Interviewer: The target is a T9SS type B sorting domain-containing protein from Chryseobacterium, possibly a single domain of it.

Target sequence: MRTKSGCYIGQKNFSIFNIPNAISPNADGVNDTWKISGLENYPGTEVYLYDRQGAIIYKEIIKKKPFQWDGKYDSQPVATGNYWYTIKVSDGRIYNGWLLIKNR

Starting minibinder: DNDPAFLEGYSEEVKQIYDLIQMLFNMIRRFLRAKGLSRAEAREILEIHLNIARYLRSMIRNTPGVPERLKRSVRRLFRIINALRAAQ

The two are predicted to dock like this:
């Protein structure tokens, strides 16, 4: 009798991520933080956020807690604007895009 | 190179391509000014630059009406990044 789990070739089990493209950190409970569910299932995933001048304004290496960022650098809100993200998932997937941050 | 006048009349996608090109040139300038990078750190940074350049190439392929000026800039970015990677 052949086992149903005898070959794993050609089968992929992975999460699909919902990556928001805008946040408004103003502590009113609506879109206050940048949340990406499921990254915690891929420890070693790297999240980078860049300003328009190409400087890193946030970097995190994912461990076991869900990813969430409050829009602050050194406890100060970042300026309103578009920021570039690169997410290098530990399984080799790469996601790129703009994040609009609207701060008060 | 910060000349938004030539972008008048272009789509938002073309404007986004322009912005990302400028950001990547700035990232390269920051790399060139950085001090104390190990070889491994430099290679990692340049891999990120290369991945962004590949994303730009995909955006250009999928966006109608991209001016040749921007296509040339992306080709220049690839040349610069690949030369920097080879020098590591």

Designer: Structures and binding changes alike are computer predictions, not lab measurements.

Interviewer: What does M23Q+R30V do to the binder?

Designer: It is predicted to bind much more weakly. In the binder's first helix, M23 lies against target R52, W84 and W98, while R30 touches target G54 and A55 and hydrogen bonds to the backbone of Q53. Glutamine brings a polar group to an aromatic surface, and valine's side chain cannot hydrogen bond. Either could matter, but the mutant has no reliable placement on the target to inspect.

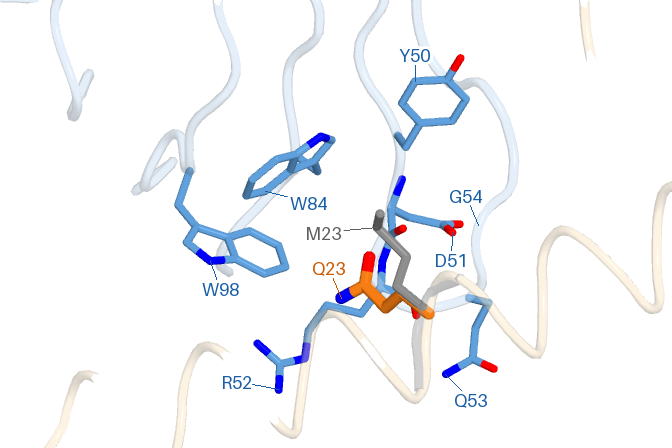
M23Q laid onto the earlier pose near target R52, W84 and W98, with the old side chain gray, the new one orange and target residues blue. Here and below, any dashes link polar atoms that lie close in one sampled model; the description keeps to bonds found in a majority of the models.

Interviewer: And M23A+E47Q?

Designer: Predicted affinity is far lower, and the binding position is uncertain. Binder E47, in the second helix, only grazes target K88. Alanine at 23 gives up most of the side chain that covers the tryptophans, so I suspect that mutation more, though the pair doesn't separate them.

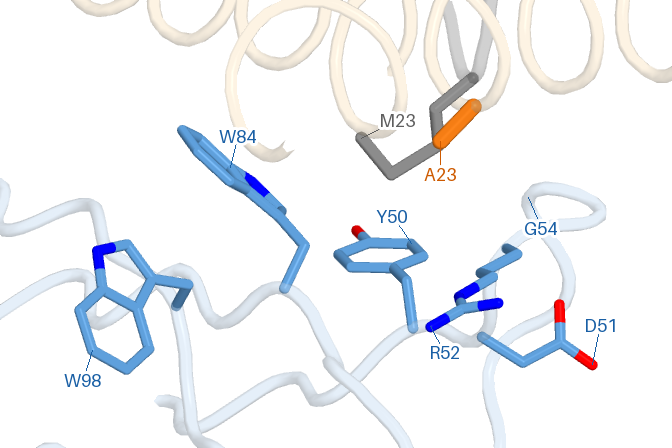
M23A with target R52, W84 and W98.

Interviewer: What about M23W+I52Q?

Designer: That is predicted to be strongly deleterious, with no dependable model of the complex. Tryptophan may be too bulky for the space methionine fills. Binder I52 has little contact with target W84, but a polar replacement could disturb the binder's own packing.

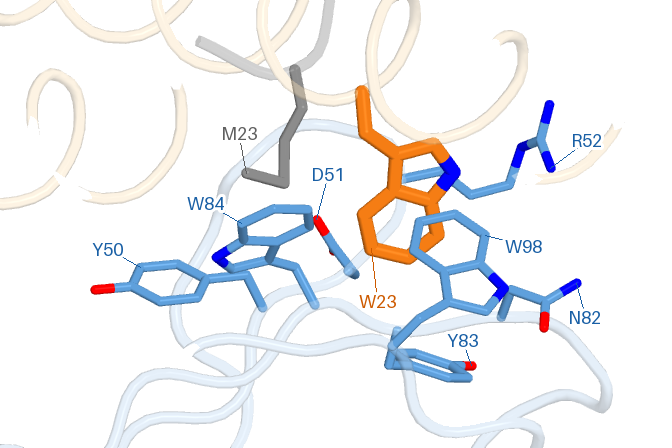
M23W with target R52, N82, W84 and W98.

Interviewer: How does M23F fare alone?

Designer: It is predicted to bind more weakly. The ring keeps methionine's contacts with target R52, W84 and W98 and adds Y50 and G54, so the contacts don't explain the loss. The starting sequence remains the best design so far.

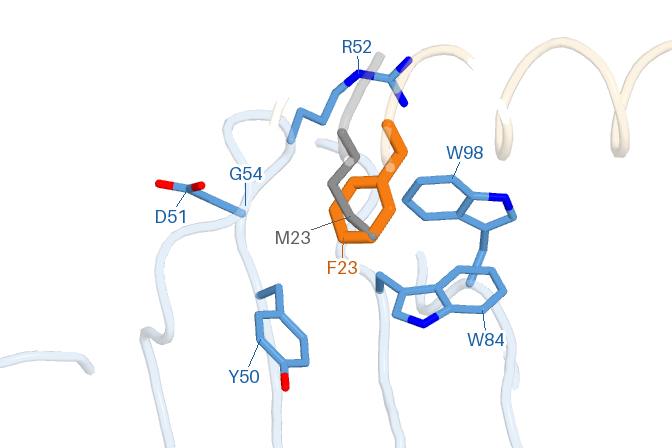
M23F with target Y50, R52, G54, W84 and W98.

Interviewer: What happens with L20Q+R30Y?

Designer: Predicted affinity drops steeply, and the mutant cannot be placed with confidence. Binder L20, a turn away from M23, rests on target W84 and W98, which probably suit leucine better than a polar amide. Tyrosine at 30 may also lose arginine's bond to the target's Q53 backbone.

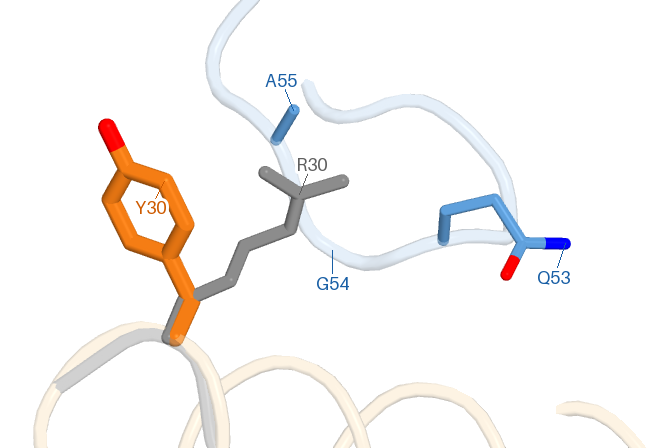
R30Y laid onto the earlier pose beside target Q53, G54 and A55.

Interviewer: And L20Y by itself?

Designer: The mutant is predicted to bind far more weakly. An aromatic ring seems a natural partner for target W84 and W98, but tyrosine also carries a hydroxyl that needs room and a hydrogen-bonding partner. That may be the difficulty, although the structure is too uncertain to say.

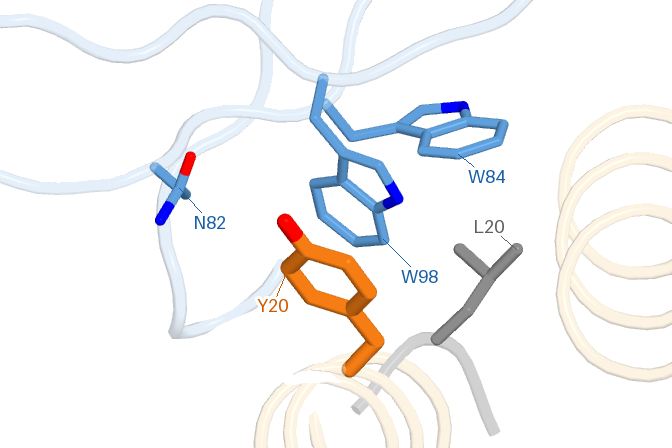
L20Y with target N82, W84 and W98.

Interviewer: In the second helix, what does Y55D do?

Designer: It is predicted to be highly deleterious. Binder Y55 leans on target W84 and N96, both in strands. Aspartate replaces its broad ring with a short, charged group, and no clear binding arrangement emerges. I infer that this spot needs the ring's coverage, tolerates the charge poorly, or both.

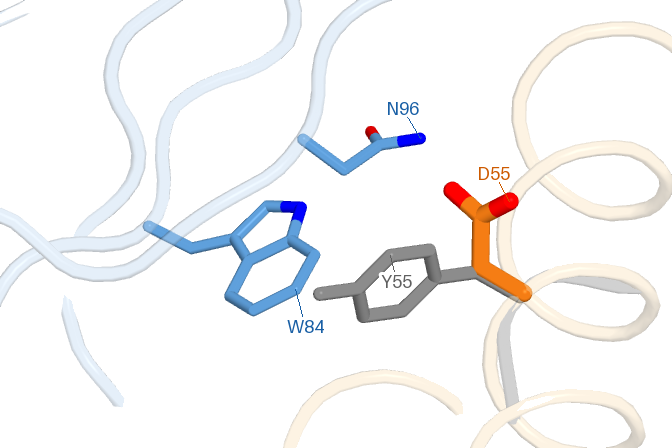
Y55D laid onto the earlier pose near target W84 and N96.

Interviewer: What about R30V+E47V?

Designer: Predicted affinity is much lower, with the binder's placement unresolved. Valine at 30 probably cannot reach the target's Q53 to A55 loop as arginine does, and at 47 it removes a negative charge near target K88. Valine is also a poor helix former, which could count at both positions.

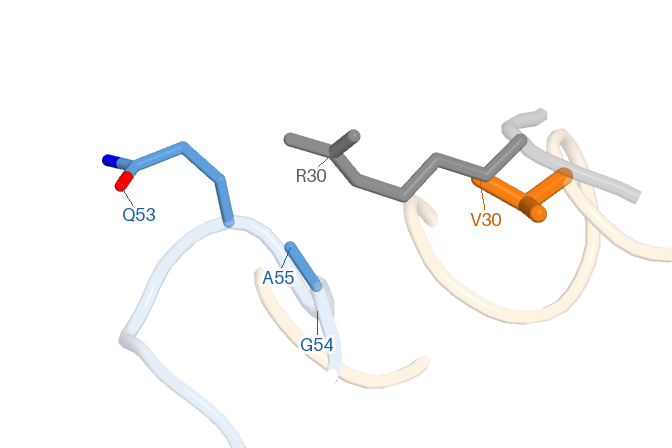
R30V with target Q53, G54 and A55.

Interviewer: How do M23F+Y55D behave together?

Designer: The pair is predicted to bind much more weakly, and like Y55D alone it yields no trustworthy complex. Phenylalanine at 23 apparently cannot make up for losing the tyrosine beside target W84 and N96.

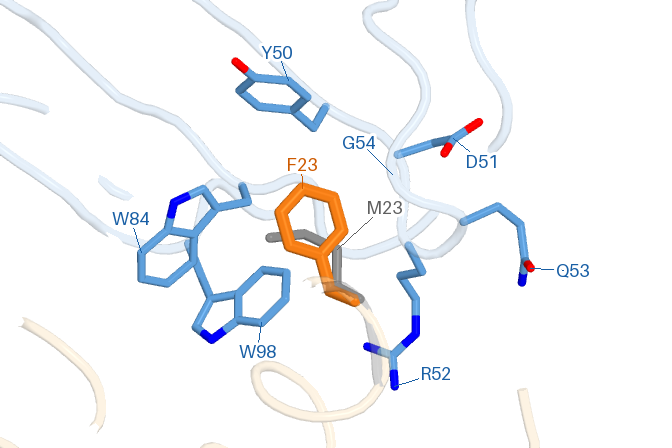
M23F laid onto the earlier pose among target Y50, R52, W84 and W98.

Interviewer: And L20I+I48W?

Designer: Predicted affinity falls a long way. Binder I48, in the second helix, sits against target Y48, where tryptophan may not fit. Isoleucine at 20 branches closer to the backbone than leucine and may meet target W84 and W98 less well. With the docking uncertain, I can't apportion the loss.

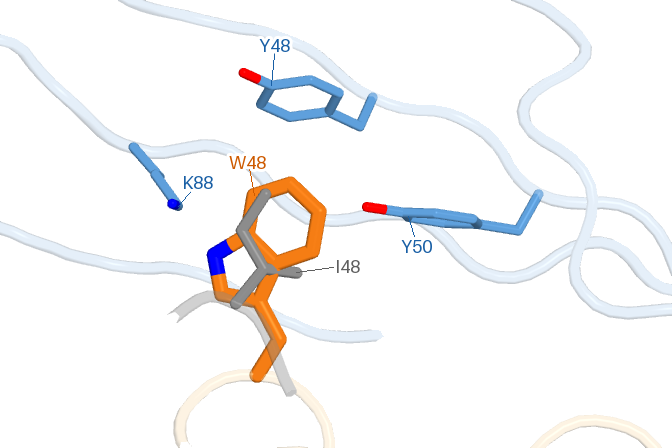
I48W with target Y48, Y50 and K88.

Interviewer: What comes of L20F+N51S?

Designer: It is predicted to bind much more tightly and becomes the best design so far. Binder F20 contacts target W84 and G97, where leucine met W84 and W98. In the second helix, S51 keeps asparagine's contact with target I94 and adds hydrogen bonding to N96, including a backbone bond. Elsewhere, binder Q16 reaches target W98, M23 reaches G54 and I48 reaches T86, while binder Y55 leaves W84.

Interviewer: Which mutation is responsible?

Designer: Neither is tested alone. Phenylalanine offers a ring without tyrosine's hydroxyl, and the small serine may let the helix settle closer to the target's strand. Both carry forward.

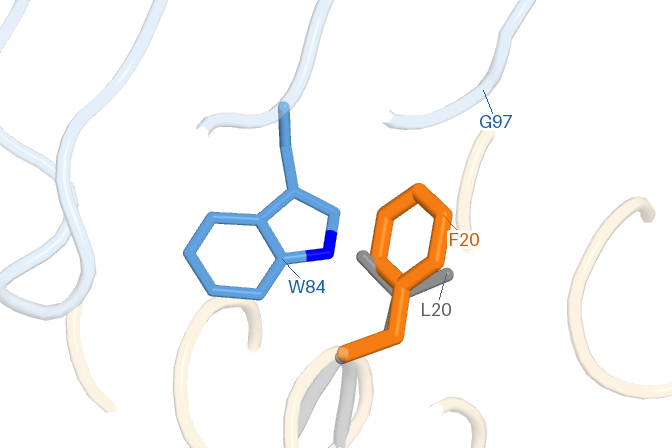
L20F with target W84 and G97, the old binder laid onto the new pose.

Interviewer: On that background, what does E44P+I48F do?

Designer: It is predicted to be strongly deleterious. Binder I48 spans target Y48, T86 and K88, whereas F48 meets Y50 and T86. Proline at 44 loses a faint contact with target K88 and may distort the helix. Binder I52 and Y55 gain target W84, but M23 loses G54 and M59 loses W98, suggesting a shift that either mutation could cause.

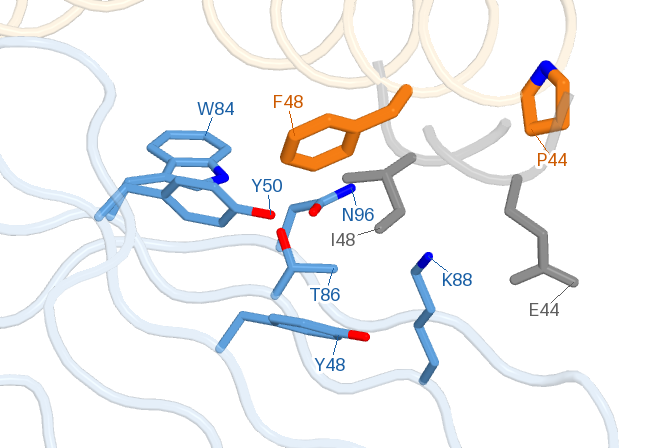
I48F and E44P with target Y48, Y50, T86 and K88.

Interviewer: And N26D+E47R?

Designer: Predicted affinity is far lower, and no convincing complex forms in the model. Binder N26 touches target Q53 and hydrogen bonds to the backbone of R52. If its amide is the donor, aspartate cannot stand in. Binder E47 has no consistent target contact here, though arginine could bring a positive charge toward target K88.

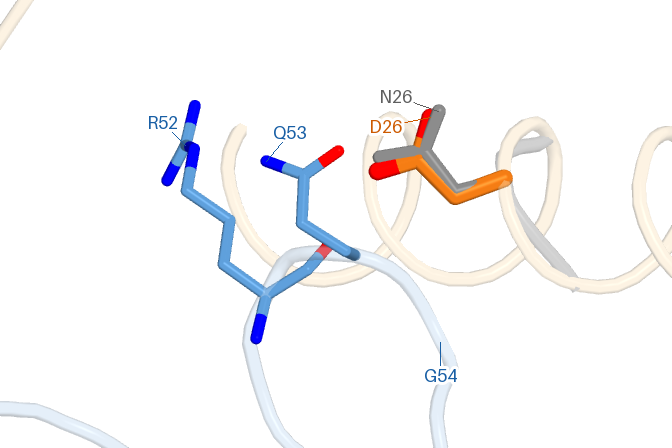
N26D laid onto the earlier pose beside target R52, Q53 and G54.

Interviewer: What about I48V?

Designer: That mutant is predicted to bind more weakly. Valine is just one carbon smaller, yet it only brushes target Y50, T86 and K88, where isoleucine sits firmly against Y48, T86 and K88. The extra reach seems to matter.

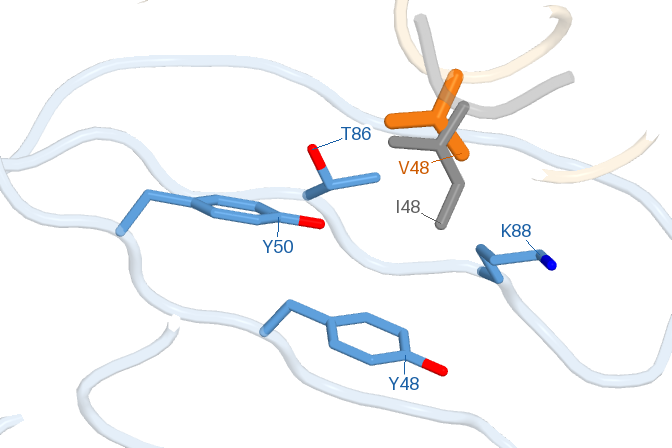
I48V with target Y48, Y50, T86 and K88.

Interviewer: How does M23Q do on its own?

Designer: Predicted affinity is much lower, and the binding position becomes uncertain. In the best design so far, binder M23 nestles against target R52, G54 and W84. Glutamine is similar in length, so its polarity is the likelier problem.

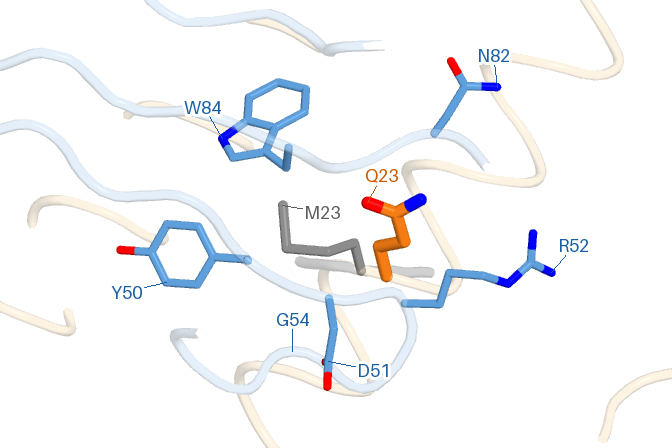
M23Q with target R52, G54 and W84.

Interviewer: And I52S?

Designer: It is predicted to bind far more weakly. Binder I52 only skims target T86 and N96. Serine gains a hydrogen bond to N96, and binder D19 picks up target W98, so these contacts don't account for the drop. Isoleucine may support the binder's core or shield the interface from water.

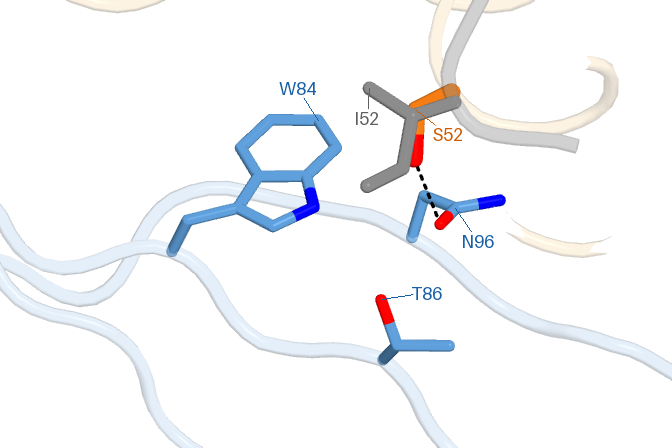
I52S with target W84, T86 and N96.

Interviewer: What does M23F do alongside F20 and S51?

Designer: Here it is predicted to be beneficial, making this the best design so far. Like methionine, the ring contacts target R52 and W84, but it trades G54 for Y50. Binder D19 gains a hydrogen bond to target N82, while M27 loses G54 and M59 loses W98. The same mutation lowers predicted affinity in the starting design, so L20F+N51S may seat the helices in a way that accommodates the ring. F23 carries forward.

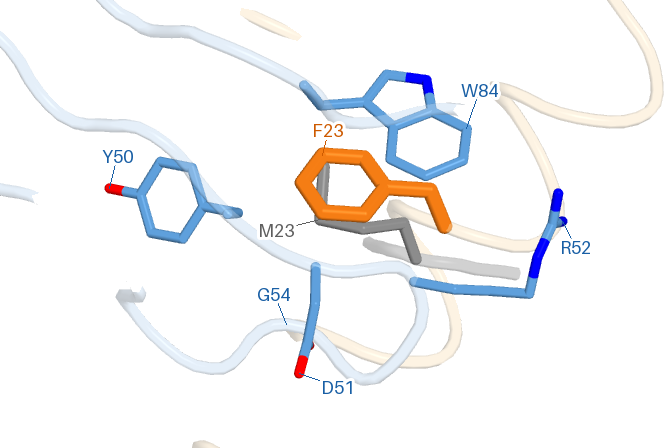
M23F with target Y50, R52, G54 and W84.

Interviewer: And F23I+R30H?

Designer: Predicted affinity is much lower. Isoleucine keeps target R52 but loses Y50 and W84. Histidine keeps target G54, loses A55 and hydrogen bonds to the Q53 backbone. Binder I52 and Y55 gain target W84, but D19 loses it, F20 loses G97 and S51 loses I94. Losing the aromatic contacts at 23 is a plausible cause, though histidine may contribute.

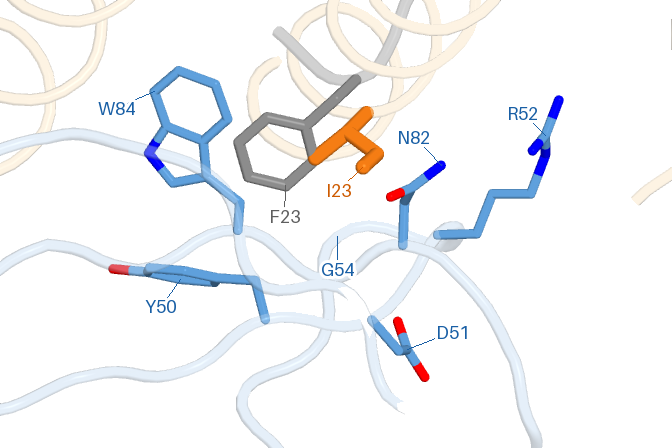
F23I with target Y50, R52 and W84.

Interviewer: Which design comes out best overall?

Designer: The one carrying L20F+M23F+N51S. It is predicted to bind much more tightly than the start, and its interface is modelled with confidence.

Final sequence: DNDPAFLEGYSEEVKQIYDFIQFLFNMIRRFLRAKGLSRAEAREILEIHLSIARYLRSMIRNTPGVPERLKRSVRRLFRIINALRAAQ

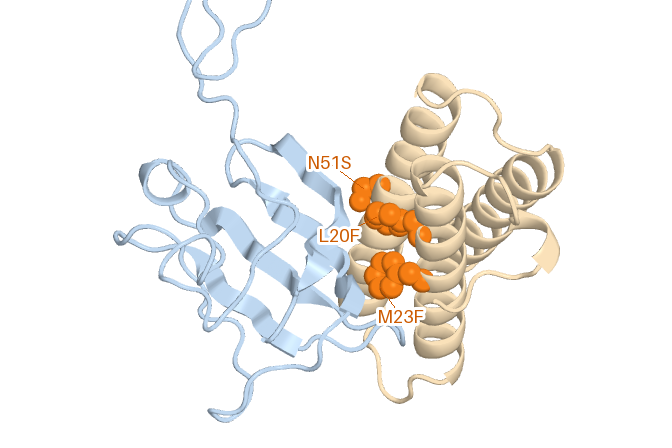
The final complex, with the target pale blue, the binder pale orange and the side chains that differ from the start as orange spheres.

Interviewer: What does this target want from a binder?

Designer: The predictions favor nonpolar cover for its aromatic strand surface. Binder F20 lies over target W84, G97 and W98, and F23 over Y50, R52 and W84, although F23 is favored only in the company of F20 and S51. Binder Q16 and M27 extend that cover to target W98 and Y50.

At the target's loop, the favored design keeps polar partners. Binder D19 forms a salt bridge with target R52 and also bonds to N82 in a strand, N26 bonds to the R52 backbone, and R30 lies along G54 and A55. The second helix supplies isoleucine at 48 against target Y48, T86 and K88, a small serine at 51 bonding to N96, and tyrosine at 55 over N96 and G97.

Single mutations argue against tyrosine at 20, glutamine at 23, valine at 48, serine at 52 and aspartate at 55. Large aromatics at 48 and replacements at 26 or 30 also look unfavorable, but appear only in pairs. An added contact or hydrogen bond does not guarantee higher predicted affinity, and a side chain's value can change when its neighbors do.